Q: The target is a Rieske domain-containing protein from Corynebacterium: MTHLVLIAAVDELSPGTIRVFPREDTGLGAPLALVRDLNGEFHAVEDSCPHVGASFGRGVVHPDAVIECPLHHGLWCLRSGDAVRYPARTPAKIRRVEVREGGVWVSAGG

The starting binder is a nanobody, numbered sequentially along its chain: EVQLVESGGGLVQAGGFLRLSCELRGSTFSLRNVAWFRQAPGKEREFVAGMSVIPSYNEFVKGRFTISRDNAKSTVYLQMSSLKPEDTAIYFCARGKYKGLSDDPDGYAYWGRGTQVTVSS

Co-folded model of the target and the binder:
């Protein structure tokens, strides 16, 4: 059973930015990348690029909720996790995100 | 080890107010999330309000309760106003397992003993 935890305020991230949260914030087995896309929507992805494990934290946010890994420039869809551009092949691990009353809530581990 | 000590409960009339305090004691000051839960007789503990990066509130208390923190005193407060008989419960403070604020009791590792709040009609 998954529950959500509040880790950020909406105002902490500008559109097009990425913030990495360590495992102790959520209880997940890996750090989490919280992404605010160019339309202002929030997405969460496990902060380990499926290609070779690089952090998304220094990556690039593209239109249509796509994130680029900074190391080898693979692209992943932030909504589905699907790989979009080589060397991305394995889906990224997307985590549930909800915005409630100015707060950003993400799935937590147990 | 973290210890949580609640105070400030009591008997008040409907429409009244109370301020609950939760002092965190331990070997180091923690930035881990602290929340208030309540439990009425025969009911499960329910989230009331919590601190983390921003305060968050259960819908039933929003606008009436205010959570705040005094870092110098390692204390979290719950200011309760416009109290209703339905607010009658034992109020517990708790410190989370994770830095993120959870609304689920299973997200909390340390609990105070609780303080009774009774609101008469």
């Amino acid at each position: 059973m998954t529950h959500l935890v509040l880790i950020a305020a909406v105002d902490e991230l500008s559109p097009g930015t990425i913030r990495v949260f360590p495992r102790e914030d959520t209880g997940l087995g890996a750090p989490l990348a919280l992404v605010r896309d160019l339309n202002g929507e929030f997405h969460a992805v496990e902060d380990s690029c499926p290609h070779v494990g690089a952090s998304f934290g220094r990556g690039v946010v593209h239109p249509d909720a796509v994130i680029e890994c900074p190391l080898h420039h693979g692209l992943w869809c932030l909504r589905s996790g699907d790989a979009v551009r080589y060397p991305a092949r394995t889906p990224a691990k997307i985590r549930r995100v909800e915005v409630r009353e100015g707060g950003v809530w993400v799935s937590a581990g147990g | 080890e973290v210890q949580l000590v609640e105070s400030g409960g009591g008997l008040v009339q409907a429409g009244g107010f109370l301020r609950l305090s939760c002092e965190l004691r331990g070997s180091t000051f923690s930035l881990r999330n602290v929340a208030w839960f309540r439990q009425a007789p025969g009911k499960e503990r329910e989230f009331v309000a919590g601190m983390s990066v921003i305060p968050s509130y259960n819908e039933f208390v929003k606008g009436r309760f205010t959570i705040s923190r005094d870092n110098a005193k390692s204390t979290v407060y719950l200011q309760m106003s416009s109290l209703k008989p339905e607010d009658t419960a034992i109020y517990f403070c708790a410190r989370g397992k994770y830095k993120g604020l959870s609304d689920d009791p299973d997200g909390y590792a340390y609990w105070g003993r609780g303080t009774q709040v009774t609101v008469s009609s």

A: All structures and outcomes here are model predictions, untested by experiment.

Q: What does Leu101Phe do in the nanobody's CDR3?

A: Leu101 rests against the target's Leu6, and their backbones share a hydrogen bond. The mutant ranks worse. Its placement on the target is uncertain, so contacts cannot explain why, though the rigid ring may fit less well than leucine.

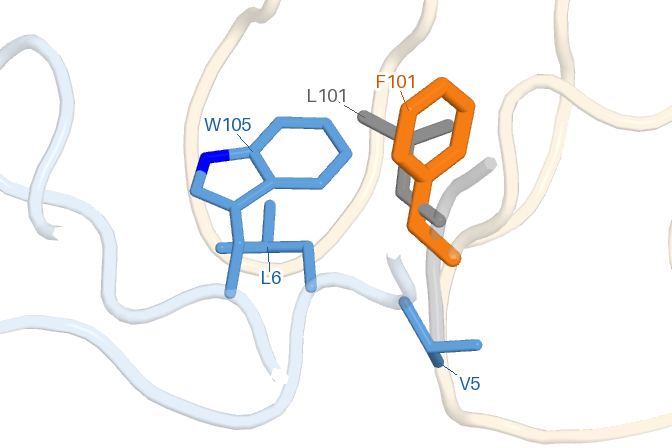
Leu101Phe beside target Val5, Leu6 and Trp105, with the old side chain gray, the new one orange and target residues blue. Only one of the repeated predictions is pictured each time, with dashes for its possible hydrogen bonds; the text goes by what most predictions agree on, which may be fewer bonds.

Q: What about Arg32Lys + Tyr98Leu + Leu101Phe?

A: Arg32, in CDR1, has no lasting target contact. Tyr98, in CDR3, lies against the target's Thr26 and Gly27 and hydrogen-bonds to the Gly109 backbone, while Leu101 meets target Leu6. This design is predicted to bind worse than the start. Again no reliable binding position emerges. Leu101Phe is unfavorable alone, so the other mutations cannot be judged.

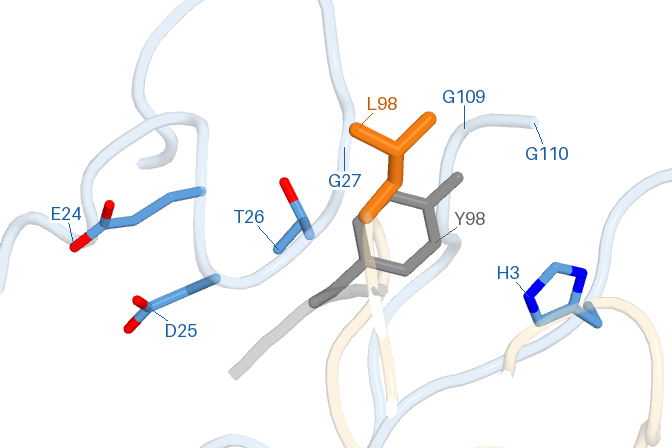
Tyr98Leu, laid onto the earlier design's pose, near target Thr26, Gly27 and Gly109.

Q: And Asp104Glu?

A: Asp104, in CDR3, touches the target's His3. Glutamate ranks better, making this the working design. The contact partner is unchanged, but the longer side chain may meet the histidine more comfortably while keeping its charge.

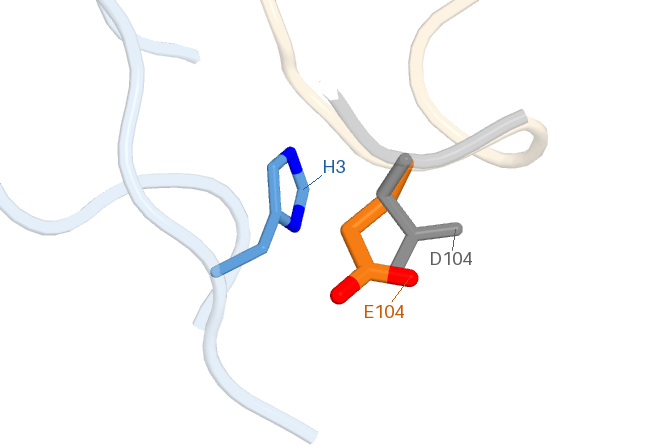
Asp104Glu next to target His3.

Q: How does Lys99Arg fare on that background?

A: Lys99, in CDR3, leans on the target's Asp25 and forms a backbone hydrogen bond with Glu24. The mutant is predicted to bind better and is carried forward. Arginine keeps both contacts and adds a salt bridge to Asp25, which probably outweighs a lost contact between binder Ser52 and target Leu6.

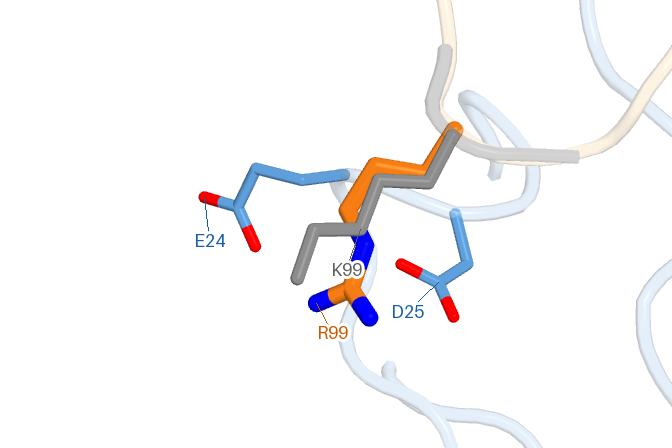
Lys99Arg with target Glu24 and Asp25.

Q: What happens with Tyr98Leu + Arg99Trp + Leu101Phe?

A: Tyr98 covers the target's Thr26 and Gly27, Arg99 engages Glu24 and Asp25, and Leu101 pairs with Leu6. The combination ranks far worse, and the model cannot place it with confidence. Removing a positive charge beside acidic target residues may contribute, but the three effects cannot be separated.

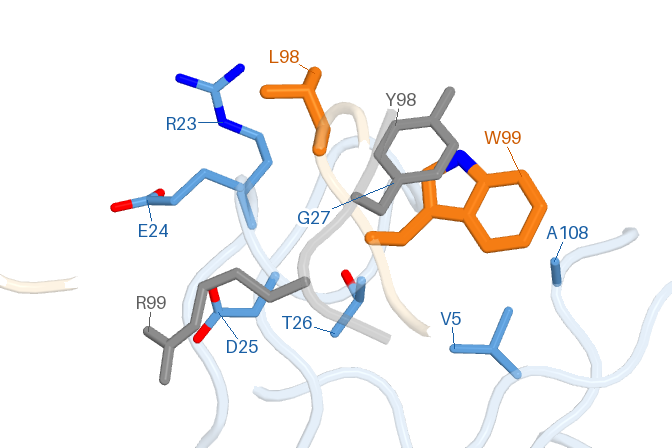
Tyr98Leu and Arg99Trp near target Glu24, Asp25, Thr26 and Gly27.

Q: What does Asp103Asn change?

A: Asp103, in CDR3, forms a salt bridge with the target's Arg100. With asparagine, the design ranks worse. The salt bridge gives way to hydrogen bonding with the target's Leu4 backbone, apparently a poor trade for this short, polar side chain.

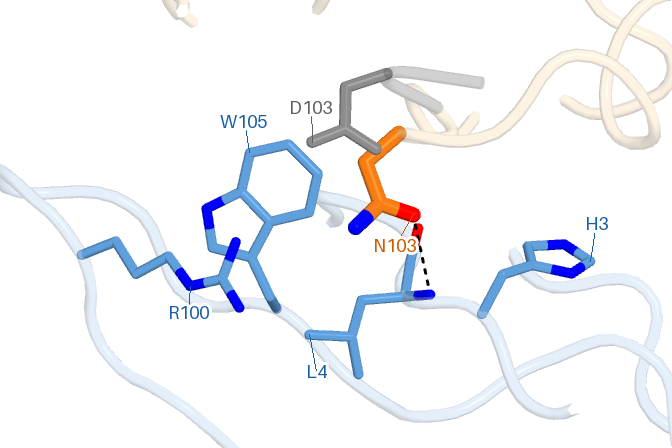
Asp103Asn among target Leu4, Arg100 and Trp105.

Q: And Ile54Val, in CDR2?

A: Ile54 sits against the target's Leu6 and Ala9. Predicted binding is far worse. Valine touches the same residues, so the contacts leave the size of the drop unexplained. A shorter side chain may fill the space less well.

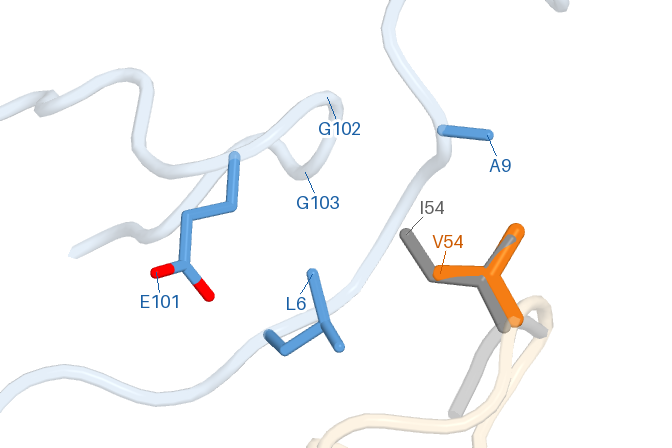
Ile54Val near target Leu6 and Ala9.

Q: How about Ser56Ala + Gly100Ala + Asp103Glu?

A: Ser56, in CDR2, only grazes the target's Leu6 and Trp105. Gly100, in CDR3, makes a backbone hydrogen bond with target Asp25, and Asp103 pairs with target Arg100. This design ranks far better and becomes the working design.

Ala56 settles against the target's Trp105. Ala100 keeps the backbone bond and adds contact with target Val5 and Thr26, while Glu103 keeps the salt bridge and also reaches Trp105. Elsewhere, binder Val53 gains target Leu6, binder Leu101 gains Trp105, and the backbone bond from Arg99 shifts from target Glu24 to Asp25. Closer nonpolar packing is the likely benefit, though no single mutation can be credited.

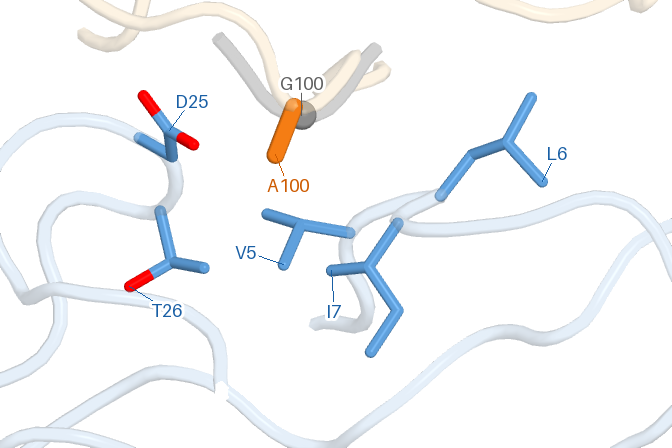
Gly100Ala beside target Val5, Asp25 and Thr26.

Q: What comes of Val53Tyr + Tyr98His + Glu104Gln?

A: Val53, in CDR2, contacts the target's Leu6 and Ala8, Tyr98 lies over Thr26 and Gly27, and Glu104 touches His3. The result ranks worse than the working design. Tyr53 trades target Leu6 for Ile7, His98 adds a hydrogen bond to the target's Glu24 backbone, and Gln104 adds one to His3. These bonds may not repay the altered packing and lost charge, but which mutation is responsible is unclear.

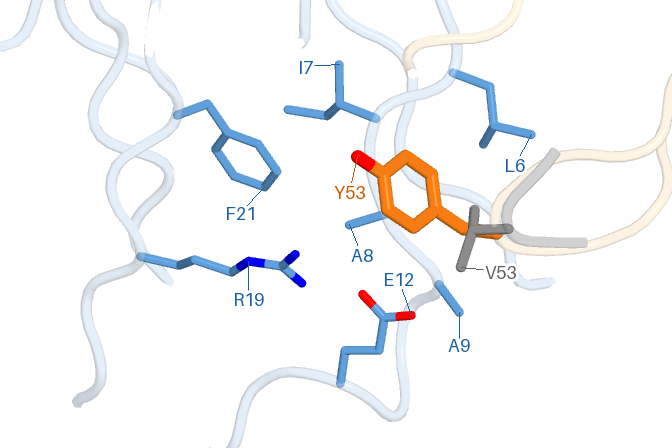
Val53Tyr near target Leu6, Ile7 and Ala8.

Q: What about Pro55Val?

A: Pro55, in CDR2, makes no persistent contact with the target. The mutant is predicted to bind far worse. Valine makes none either, so contacts offer no explanation. Proline restricts the backbone and may hold the loop in a shape that positions its neighbors.

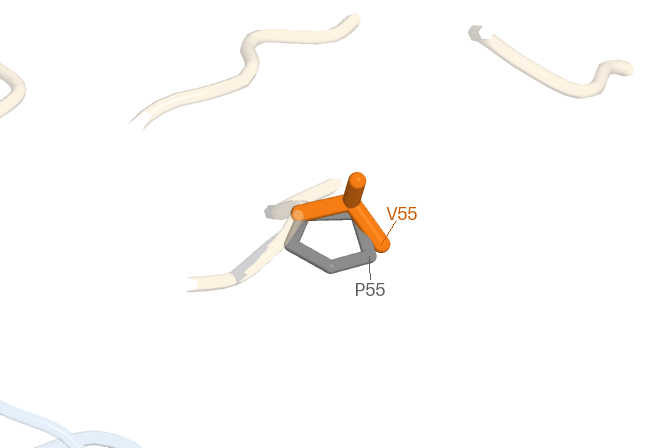
Pro55Val, with no target residue close enough to be drawn.

Q: And Ala100His?

A: Ala100 nestles against the target's Val5 and Thr26, with a backbone bond to Asp25. Histidine ranks far worse. It keeps that bond, hydrogen-bonds to the target's Leu6 and Ile7 backbones and reaches Phe21. However, the Val5 contact disappears, as does the one between binder Leu101 and target Trp105. The ring probably pushes the loop out of its close fit.

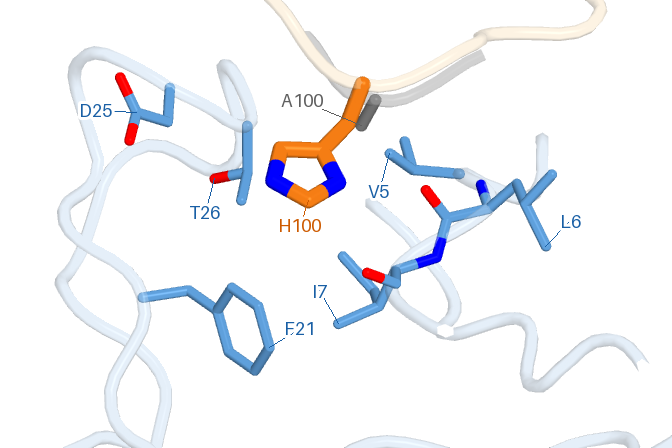
Ala100His among target Val5, Leu6, Ile7, Phe21, Asp25 and Thr26.

Q: How does Tyr98Lys do?

A: Tyr98 rests on the target's Thr26 and Gly27. With lysine there, predicted binding is far worse. Only the Gly27 contact remains, and binder Arg99 picks up target Ile7, Phe21 and a salt bridge to Glu12. This suggests that the flat ring covers and steadies a patch that a flexible chain cannot.

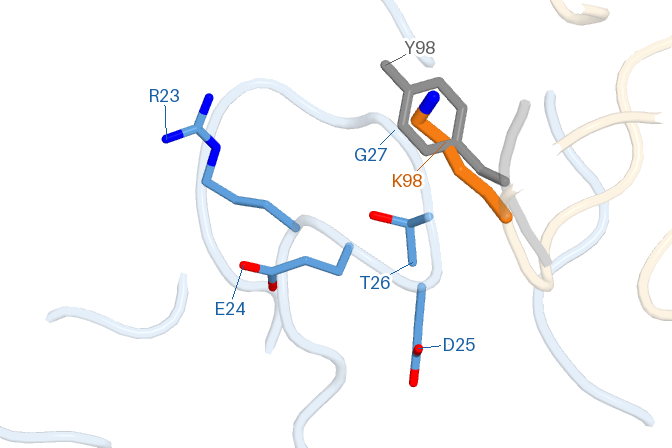
Tyr98Lys next to target Thr26 and Gly27.

Q: What does Glu103Leu do?

A: Glu103 forms a salt bridge with the target's Arg100 and lies along Trp105. The design ranks about the same, so glutamate stays. Leucine loses the salt bridge but keeps the tryptophan contact. Hydrophobic packing may compensate for the charge pair, which would also fit the poorer result with asparagine, a residue that supplies neither.

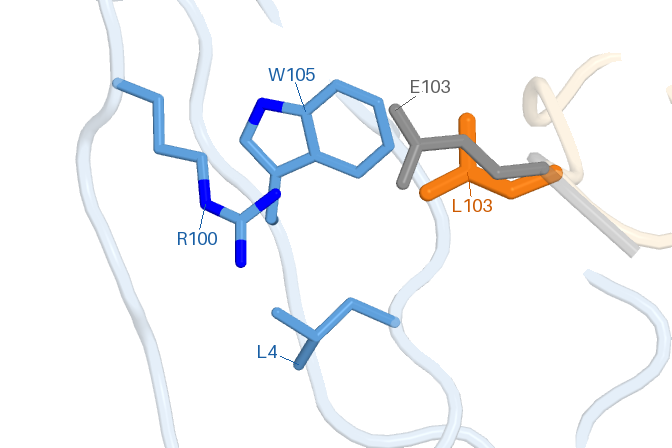
Glu103Leu beside target Arg100 and Trp105.

Q: And Ile54Arg?

A: In the working design, Ile54 only brushes the target's Leu6, Ala9 and Glu101 through Gly103. Predicted binding is essentially unchanged, and isoleucine is kept. Arginine contacts target Ala9, Gly102 and Gly103 and hydrogen-bonds to the Glu101 backbone. Given the valine result, reach may matter more than chemistry here, although that mutation is made on a different background.

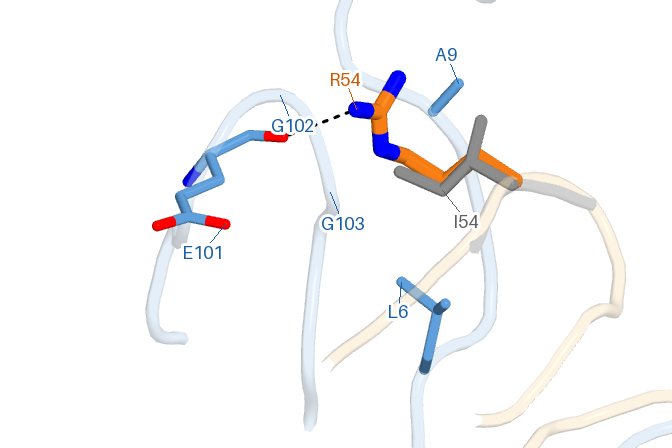
Ile54Arg near target Ala9, Glu101, Gly102 and Gly103.

Q: What about Ala56Ser + Arg99Lys + Ala100Phe?

A: Ala56 touches the target's Trp105. Arg99 contacts target Asp25, now without a salt bridge, and lies near the similarly charged Arg19. Ala100 meets target Val5, Thr26 and the Asp25 backbone. This combination ranks far worse.

Ser56 still touches Trp105, and Lys99 forms a salt bridge with Asp25. Phe100 spreads to target Ile7, Phe21 and Leu32 but loses the backbone bond, and binder Leu101 leaves Trp105. The resemblance to Ala100His suggests excess bulk at position 100, though the other mutations may contribute.

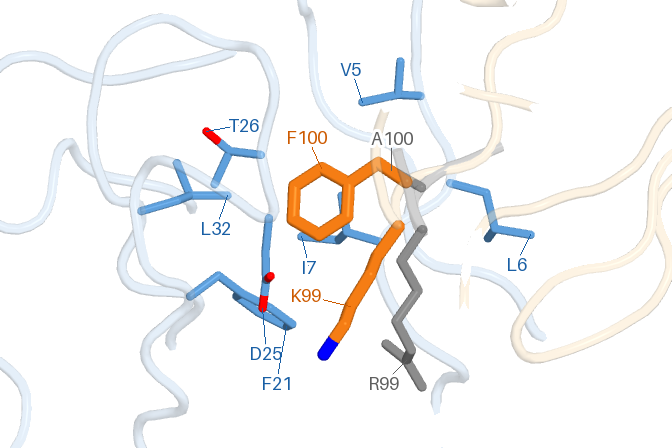
Ala100Phe and Arg99Lys near target Val5, Ile7, Phe21, Asp25, Thr26 and Leu32.

Q: And Ala56Gln?

A: Ala56 sits against the target's Trp105. Glutamine is predicted to bind worse. It touches both Trp105 and target Leu6, and binder Arg99 gains a hydrogen bond to the target's Ile7 backbone, but binder Leu101 loses its Trp105 contact. The longer side chain probably crowds a spot that the two loops share.

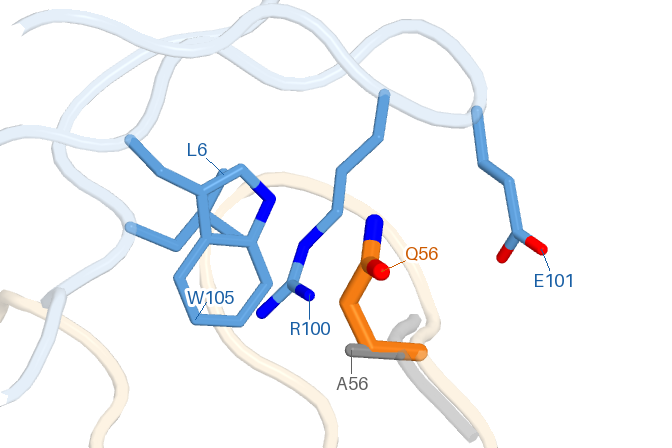
Ala56Gln beside target Leu6 and Trp105.

Q: Which design is best overall?

A: The one carrying Ser56Ala + Lys99Arg + Gly100Ala + Asp103Glu + Asp104Glu. It ranks far better than the start, and its interface is predicted with confidence. Its sequence is: EVQLVESGGGLVQAGGFLRLSCELRGSTFSLRNVAWFRQAPGKEREFVAGMSVIPAYNEFVKGRFTISRDNAKSTVYLQMSSLKPEDTAIYFCARGKYRALSEEPDGYAYWGRGTQVTVSS

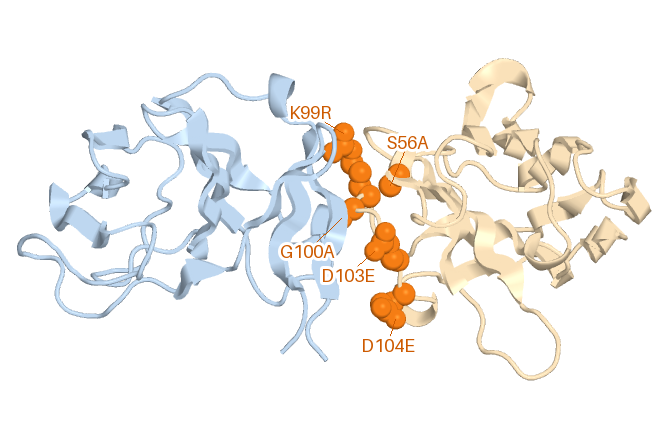
The final complex, with the target pale blue, the binder pale orange and side chains that differ from the start as orange spheres.

Q: What does this target want from a binder?

A: The predictions favor a CDR3 that fits closely, with backbone hydrogen bonds to the target's Leu6 and Asp25. On the binder, that means tyrosine at 98 over target Thr26 and Gly27, arginine at 99 beside Asp25, a small alanine at 100 against Val5, and leucine at 101 meeting Leu6 and Trp105. Position 103 accepts glutamate or leucine against target Trp105, and 104 prefers glutamate to aspartate beside His3.

In CDR2, the favored arrangement has Val53 against target Leu6 and Ala8, isoleucine or arginine at 54, proline at 55 and alanine at 56 against Trp105. Framework Lys62 adds a salt bridge to target Glu101, though no mutation probes it.

The predictions disfavor rings at binder positions 100 and 101, lysine at 98, asparagine at 103, glutamine at 56, and valine at 54 or 55. Extra hydrogen bonds or contacts do not seem to help when they disturb the packing around the target's Leu6 and Trp105.